Our target is a pectate lyase from Streptosporangium, possibly just one domain of it, and our binder is a nanobody. Every structure and every change in binding that we discuss comes from computation, with nothing measured at the bench.

The target sequence: MGQVPHAAVVLEGLDEQQGENFGKLYRSCGNCSKQYQRNVVISNVVATTPGKVIAGINTNYGDTARLSSIRIVDDSSRKVVICGKYKGVTSGEPSHIGSGADGVNCLYSSSDISYS

The starting nanobody: QVQLQESGGGLVAAGGSLRLSCAASGNIANSKLVGWYRQAPGKERELVASIDIGDVTFYADSVKGRFTISRDNAKNTVYLAMASLKPEDTAVYYCAADDGKRRVIVIDDEEGYDYWGQGTQVTVSS

Predicted starting complex, target first:
């Protein structure tokens, strides 16, 4: 089974090379030797475990993430990163450059996200 | 099970237009993403266009400005309007959709689509 019965914030990155994926639902590979634009649609997520990142994407390759119907439970301190932005590389370590909706790479609005 | 049926393919002269239809039976209304792919002889199948449940579209650079994907929810059908056709658009065109249960779909990754039609041939003569 690729998906659990309940939404999970903790999921192995699909393209991560040596990723420690605690708290990440989706991560474009940040340091794969071959890089290209990746575009992802993420929906119907219930984040019930403290997580770190729902979507992590490499904006320097033009990645997009569209998110909808995202429910975050028990995150009053707002520690969950909805959409993390990175500068991907072909070797070494990618760098984190920001987060949040921007109308270009991270595509969602407040109506797509609910906290309970 | 959802079945996808493509139609509208055929032979057309360069510069011409065609409109492909992807009609679904069953529960495609639950799909979060519908895509059109194409495969020319000897080449890998490639994404041409996609439309999500919110009508947000994505196009391959090779077709941007010439092709338009649209959705008619009442008819459970997705269309690909193709204009200014070129011989290099000659391919079998496939409609694909997810099963509505996936939380993460990479738009140009074939593994994210659960249902595929049998394809319709488009041939553009020079």
């Amino acid at each position: 089974m690729g998906q659990v019965p309940h939404a999970a914030v903790v999921l192995e990155g699909l393209d991560e090379q040596q990723g420690e994926n605690f708290g990440k639902l989706y991560r474009s590979c940040g340091n794969c030797s071959k890089q290209y634009q990746r575009n992802v649609v993420i929906s119907n997520v219930v984040a019930t475990t403290p997580g770190k990142v729902i979507a992590g994407i490499n904006t320097n390759y033009g990645d997009t993430a569209r998110l909808s119907s995202i429910r975050i439970v028990d995150d009053s301190s707002r520690k969950v990163v909805i959409c993390g932005k990175y500068k991907g590389v072909t070797s070494g370590e990618p760098s984190h450059i920001g987060s949040g909706a921007d109308g270009v790479n991270c595509l969602y609005s407040s109506s797509d996200i609910s906290y309970s | 099970q959802v079945q996808l049926q493509e139609s509208g393919g055929g032979l057309v002269a360069a510069g011409g237009s065609l409109r492909l239809s992807c009609a679904a039976s069953g529960n495609i209304a639950n799909s979060k993403l519908v895509g059109w792919y194409r495969q020319a002889p000897g080449k890998e199948r490639e994404l041409v266009a996609s439309i999500d449940i919110g009508d947000v579209t994505f196009y391959a650079d090779s077709v941007k400005g010439r092709f338009t994907i649209s959705r008619d929810n009442a008819k459970n059908t997705v269309y690909l309007a193709m204009a200014s056709l070129k011989p290099e658009d000659t391919a079998v065109y496939y409609c694909a959709a997810d099963d509505g249960k996936r939380r993460v779909i990479v738009i140009d990754d074939e593994e994210g689509y659960d249902y595929w039609g049998q394809g319709t041939q488009v041939t553009v003569s020079s």

Numbering runs sequentially along each chain, without an antibody numbering scheme.

The nanobody starts with CDR3 lying along a target strand. Its R103, I105 and I107 form backbone hydrogen bonds with the target's S43, V41 and N39, while its V104 nestles against L25, Y26 and I42. From CDR2, D52 forms a salt bridge with the target's R66, V56 touches that same arginine, and F58 meets N39. From CDR1, K32 rests on S43. This design is our first running best.

## G100S

We begin in CDR3, replacing a glycine that only grazes the target's N44. Predicted binding is greatly reduced. The serine finds no lasting contact, so the interface offers little explanation. Perhaps the loop needs a backbone shape that glycine adopts more easily.

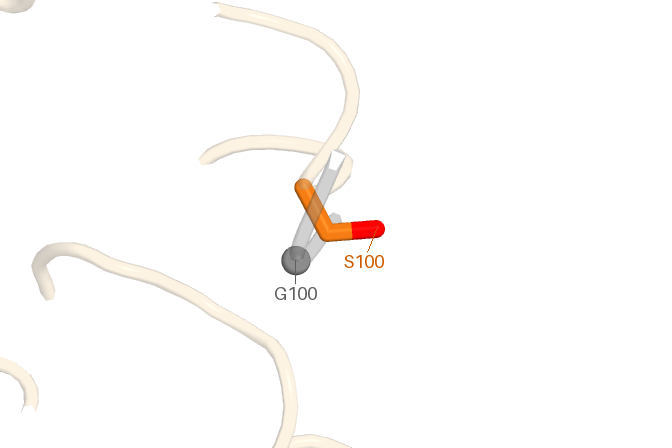
G100S, with no target residue near enough to draw; close-ups show the old side chain in gray, the new in orange and target residues in blue. Only one of the repeated predictions is pictured each time, with dashes for its possible hydrogen bonds; a bond that most other predictions lack is treated as absent in the text.

## D108N

Further along CDR3, D108 brushes the target's Q37. Swapping its acid for an amide reduces predicted binding. The asparagine brushes Q37 just as lightly, while the binder's D52 loses its close packing with R66. The negative charge may matter, though these contacts do not show why.

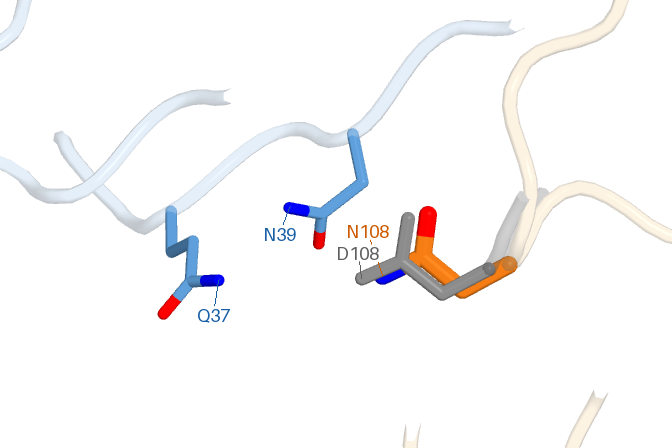
D108N, with the target's Q37 and N39.

## D52G

Now we remove the CDR2 side chain that lies against the target's R66 and pairs with its charge. Predicted binding falls sharply, and the nanobody can no longer be placed reliably. That salt bridge is probably an anchor.

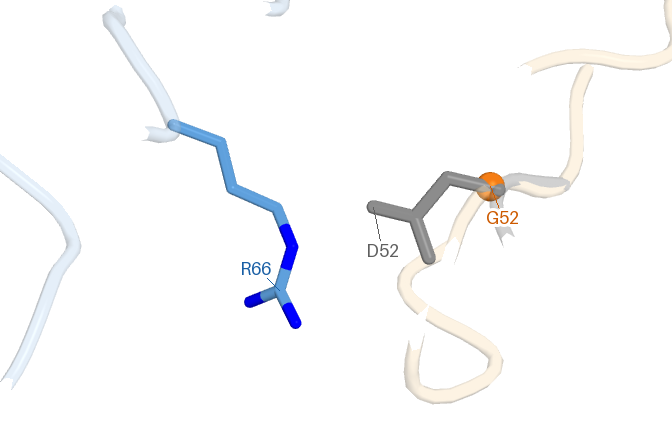
D52G laid onto the earlier pose, with the target's R66.

## D52E

Here the same aspartate, partner to R66, grows by a methylene group. Predicted binding is improved. Glutamate keeps the salt bridge and reaches the target's V41, and the binder's R103 settles against N44. The added length seems to buy nonpolar contact while preserving the charge pair. D52E enters the running best.

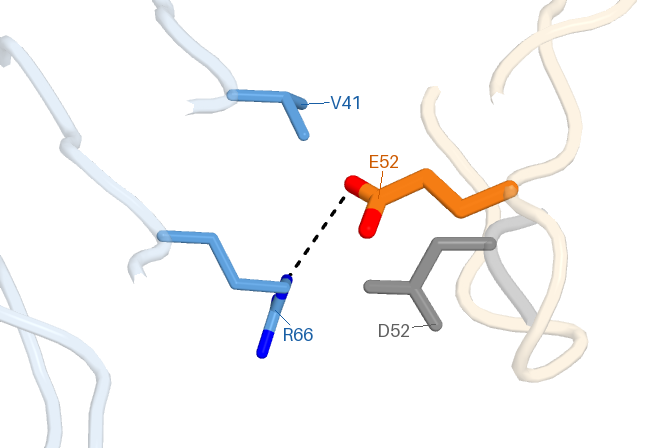
D52E, with the target's V41 and R66.

## V104L

The binder's V104 sits against a hydrophobic patch formed by the target's L25, Y26 and I42. With leucine there, predicted binding is greatly reduced, and no dependable pose emerges. Leucine may be too long for the space, or less suited than beta-branched valine to an extended backbone.

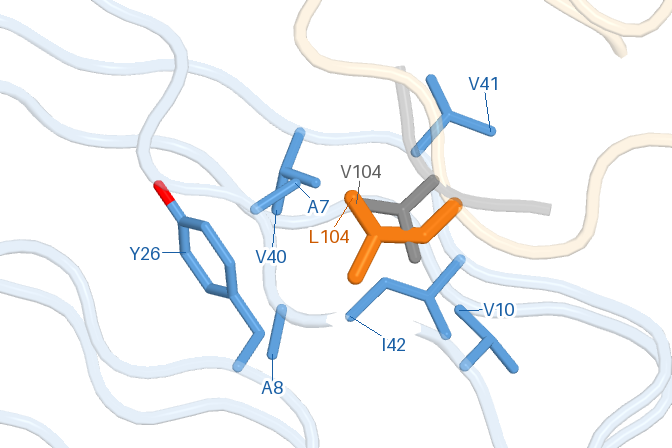
V104L, with target residues including Y26, V40, V41 and I42.

## I107Q

In CDR3, I107 pairs its backbone with the target's N39 and leans on N39 and V41. We make it glutamine, and predicted binding improves greatly. Q107 hydrogen-bonds to the backbone of Q37 and N39 and lies against R38. Elsewhere on the binder, K32 gains contact with V41, E52 with R66, and T57 gains a backbone hydrogen bond to Q37, although V56 eases away from R66.

An amide probably suits this spot because it can satisfy exposed backbone groups, which a hydrocarbon side chain cannot. The running best now carries D52E/I107Q.

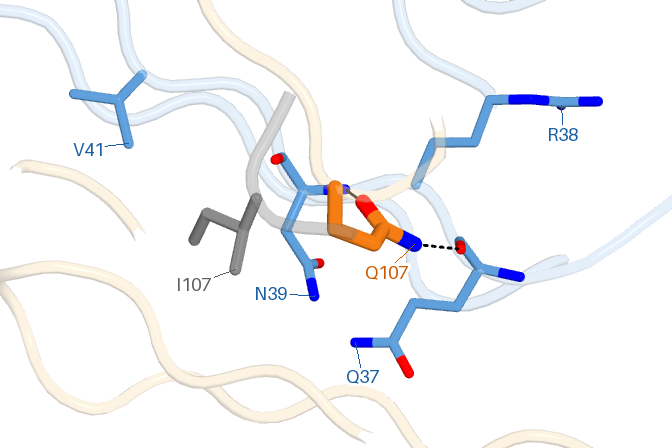
I107Q, with the target's Q37, R38, N39 and V41.

## E52R

The binder's E52 now touches V41 and R66 and keeps its salt bridge to the latter. Reversing its charge brings a large drop in predicted binding, with no trustworthy placement. Arginine facing arginine would replace attraction with repulsion, in keeping with a need for an acid here.

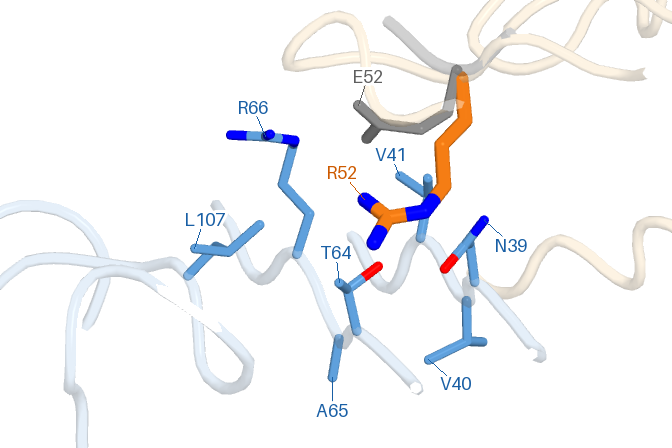
E52R laid onto the earlier pose, with target residues including V41, T64 and R66.

## D108R

In the running best, the binder's D108 is more engaged than before: it rests against Y36, hydrogen-bonds to it, and forms a salt bridge with R38. This variant puts arginine there, and predicted binding is strongly reduced.

R108 still touches Y36 and bonds to the backbone of Q37, but the salt bridge is gone and the pose shifts. The binder's T57 loses its hydrogen bonds to Q37 and N39, and E52 loosens against R66. A positive charge beside the target's R38 is a likely cause.

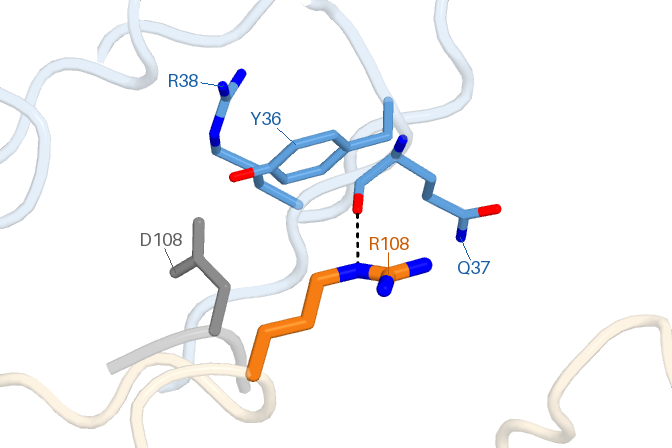
D108R, with the target's Y36, Q37 and R38.

## Q107L

Next, leucine replaces the glutamine that bonds to the backbone of the target's Q37 and N39 and lies along R38. Predicted binding is far weaker, and the complex has no convincing arrangement. Leucine lacks the amide, which supports our reading of Q107. Isoleucine did allow a pose here, so side-chain shape may also count.

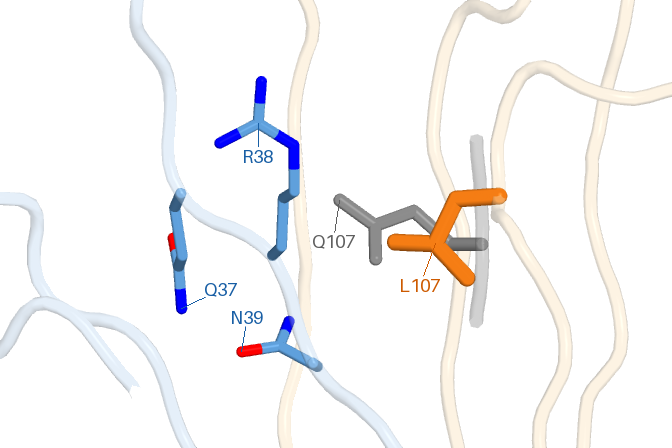
Q107L laid onto the earlier pose, with the target's Q37, R38 and N39.

## V56I

Back in CDR2, V56 only skims the target's Q37, N39, T64, R66 and L107. Enlarging it to isoleucine leaves predicted binding essentially unchanged. I56 makes firmer contact with N39 and L107, but the binder's T57 loses its bond to Q37, and R103 lets go of A7. Gains and losses may cancel, and we keep valine.

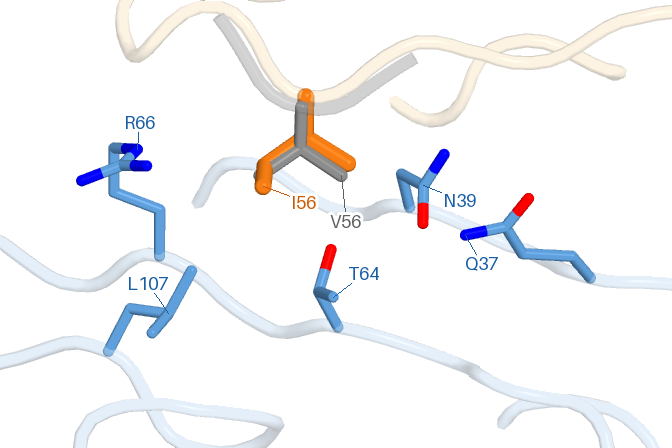
V56I, with the target's Q37, N39, T64, R66 and L107.

## F58W

The nearby F58 rests on the target's Y36 and Q37. With tryptophan in its place, predicted binding stays about level. W58 retains contact with Q37 and hydrogen-bonds to its backbone, but gives up Y36. Again the binder loses the links from T57 to Q37 and from R103 to A7. Either aromatic ring appears acceptable, and phenylalanine stays.

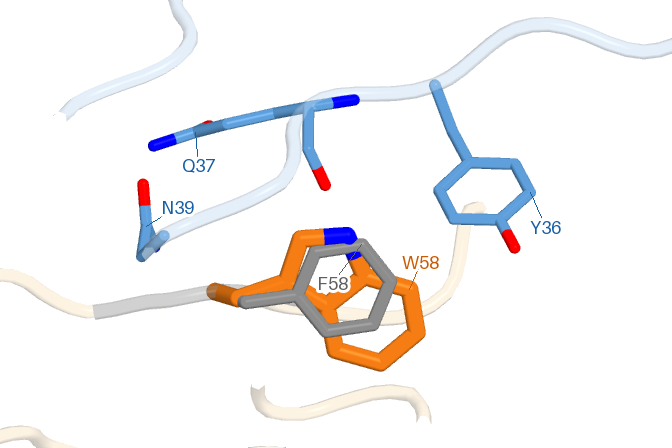
F58W, with the target's Y36, Q37 and N39.

## E52P

This variant puts proline in place of the binder's glutamate, which touches V41 and pairs with R66. Predicted binding is heavily reduced, and the nanobody's position becomes uncertain. Proline may distort the backbone, but like glycine and arginine it also lacks the negative charge, the simplest explanation for all three.

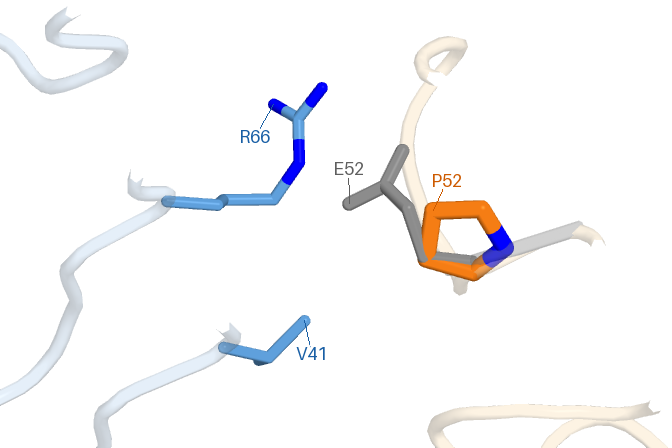
E52P laid onto the earlier pose, with the target's V41 and R66.

## R102K

In CDR3, R102 makes only glancing contact with the target's S43. Changing it to lysine has no appreciable effect on predicted binding. Lysine is equally peripheral, although the binder's R103 loses packing with A7. Either basic residue seems to serve, and the running best keeps arginine.

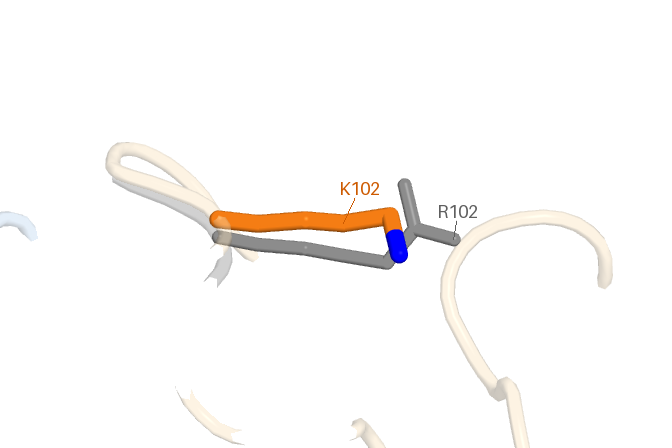
R102K, with no target residue near enough to draw.

## I53Y

The binder's I53, in CDR2, lies just within reach of the target's V41 and R66. With tyrosine, predicted binding is about the same. The ring presses against both residues, the binder's G54 gains a backbone hydrogen bond to R66, and V56 meets N39, while R103 loses its bond to A7. Extra contact need not mean better predicted binding, and we retain isoleucine.

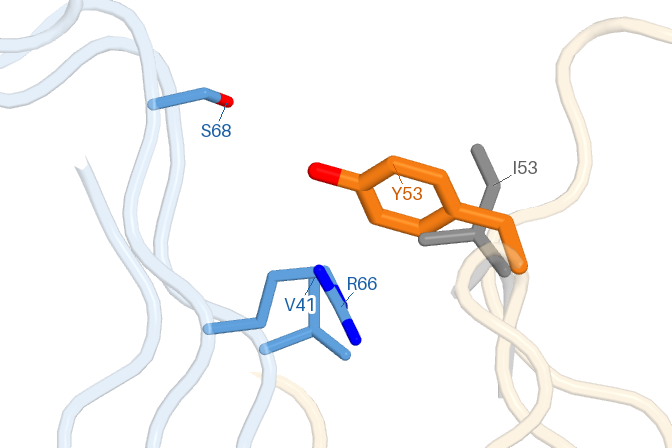
I53Y, with the target's V41, R66 and S68.

## D108P

Proline now replaces the binder's D108, with its hydrogen bond to Y36 and salt bridge to R38. Predicted binding is reduced by a wide margin. P108 touches both residues but makes neither polar interaction. The binder's V56 gains contact with R66, and Q107 a backbone pairing with N39, yet K32 leaves V41 and T57 loses its bonds to Q37 and N39. Asparagine, arginine and proline all remove the acid, suggesting that charge matters here.

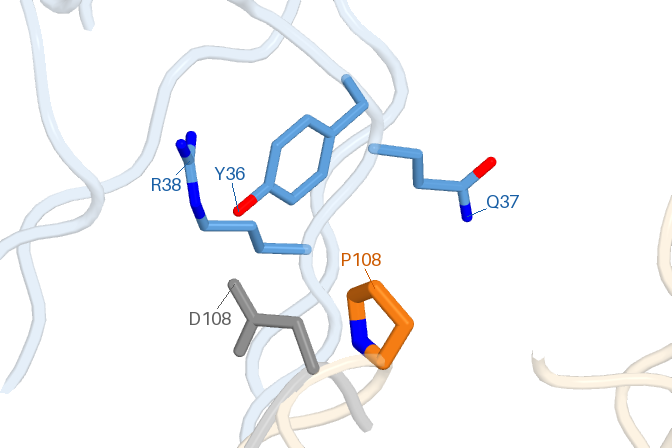
D108P, with the target's Y36, Q37 and R38.

## What this target wants

The best design overall is D52E/I107Q, with a confidently modelled interface and greatly improved predicted binding over the start.

Its sequence: QVQLQESGGGLVAAGGSLRLSCAASGNIANSKLVGWYRQAPGKERELVASIEIGDVTFYADSVKGRFTISRDNAKNTVYLAMASLKPEDTAVYYCAADDGKRRVIVQDDEEGYDYWGQGTQVTVSS

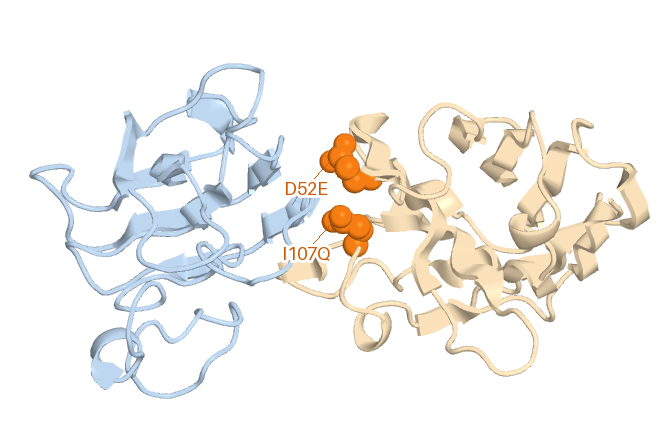
The whole final complex, with the target pale blue, the binder pale orange and the side chains that differ from the start as orange spheres.

The predictions favor a CDR3 that runs along the target's strand, with the backbones of R103 and I105 bonding to S43 and V41. Its hydrophobic contacts come from V104, against L25, Y26 and I42, and from the untested V106, against Y26, R38 and V40. At binder position 107, they favor glutamine, whose amide can reach the target backbone at Q37 and N39.

They also favor acids facing the target's arginines: glutamate at binder position 52, pairing with R66 while touching V41, and aspartate at 108, pairing with R38 and bonding to Y36.

Binder positions 53, 56, 58 and 102 tolerate the mutations tried, without predicted gain. What the predictions tell us to avoid is neutralizing or reversing either acid, putting leucine at 104 or 107, and replacing the glycine at 100 with serine.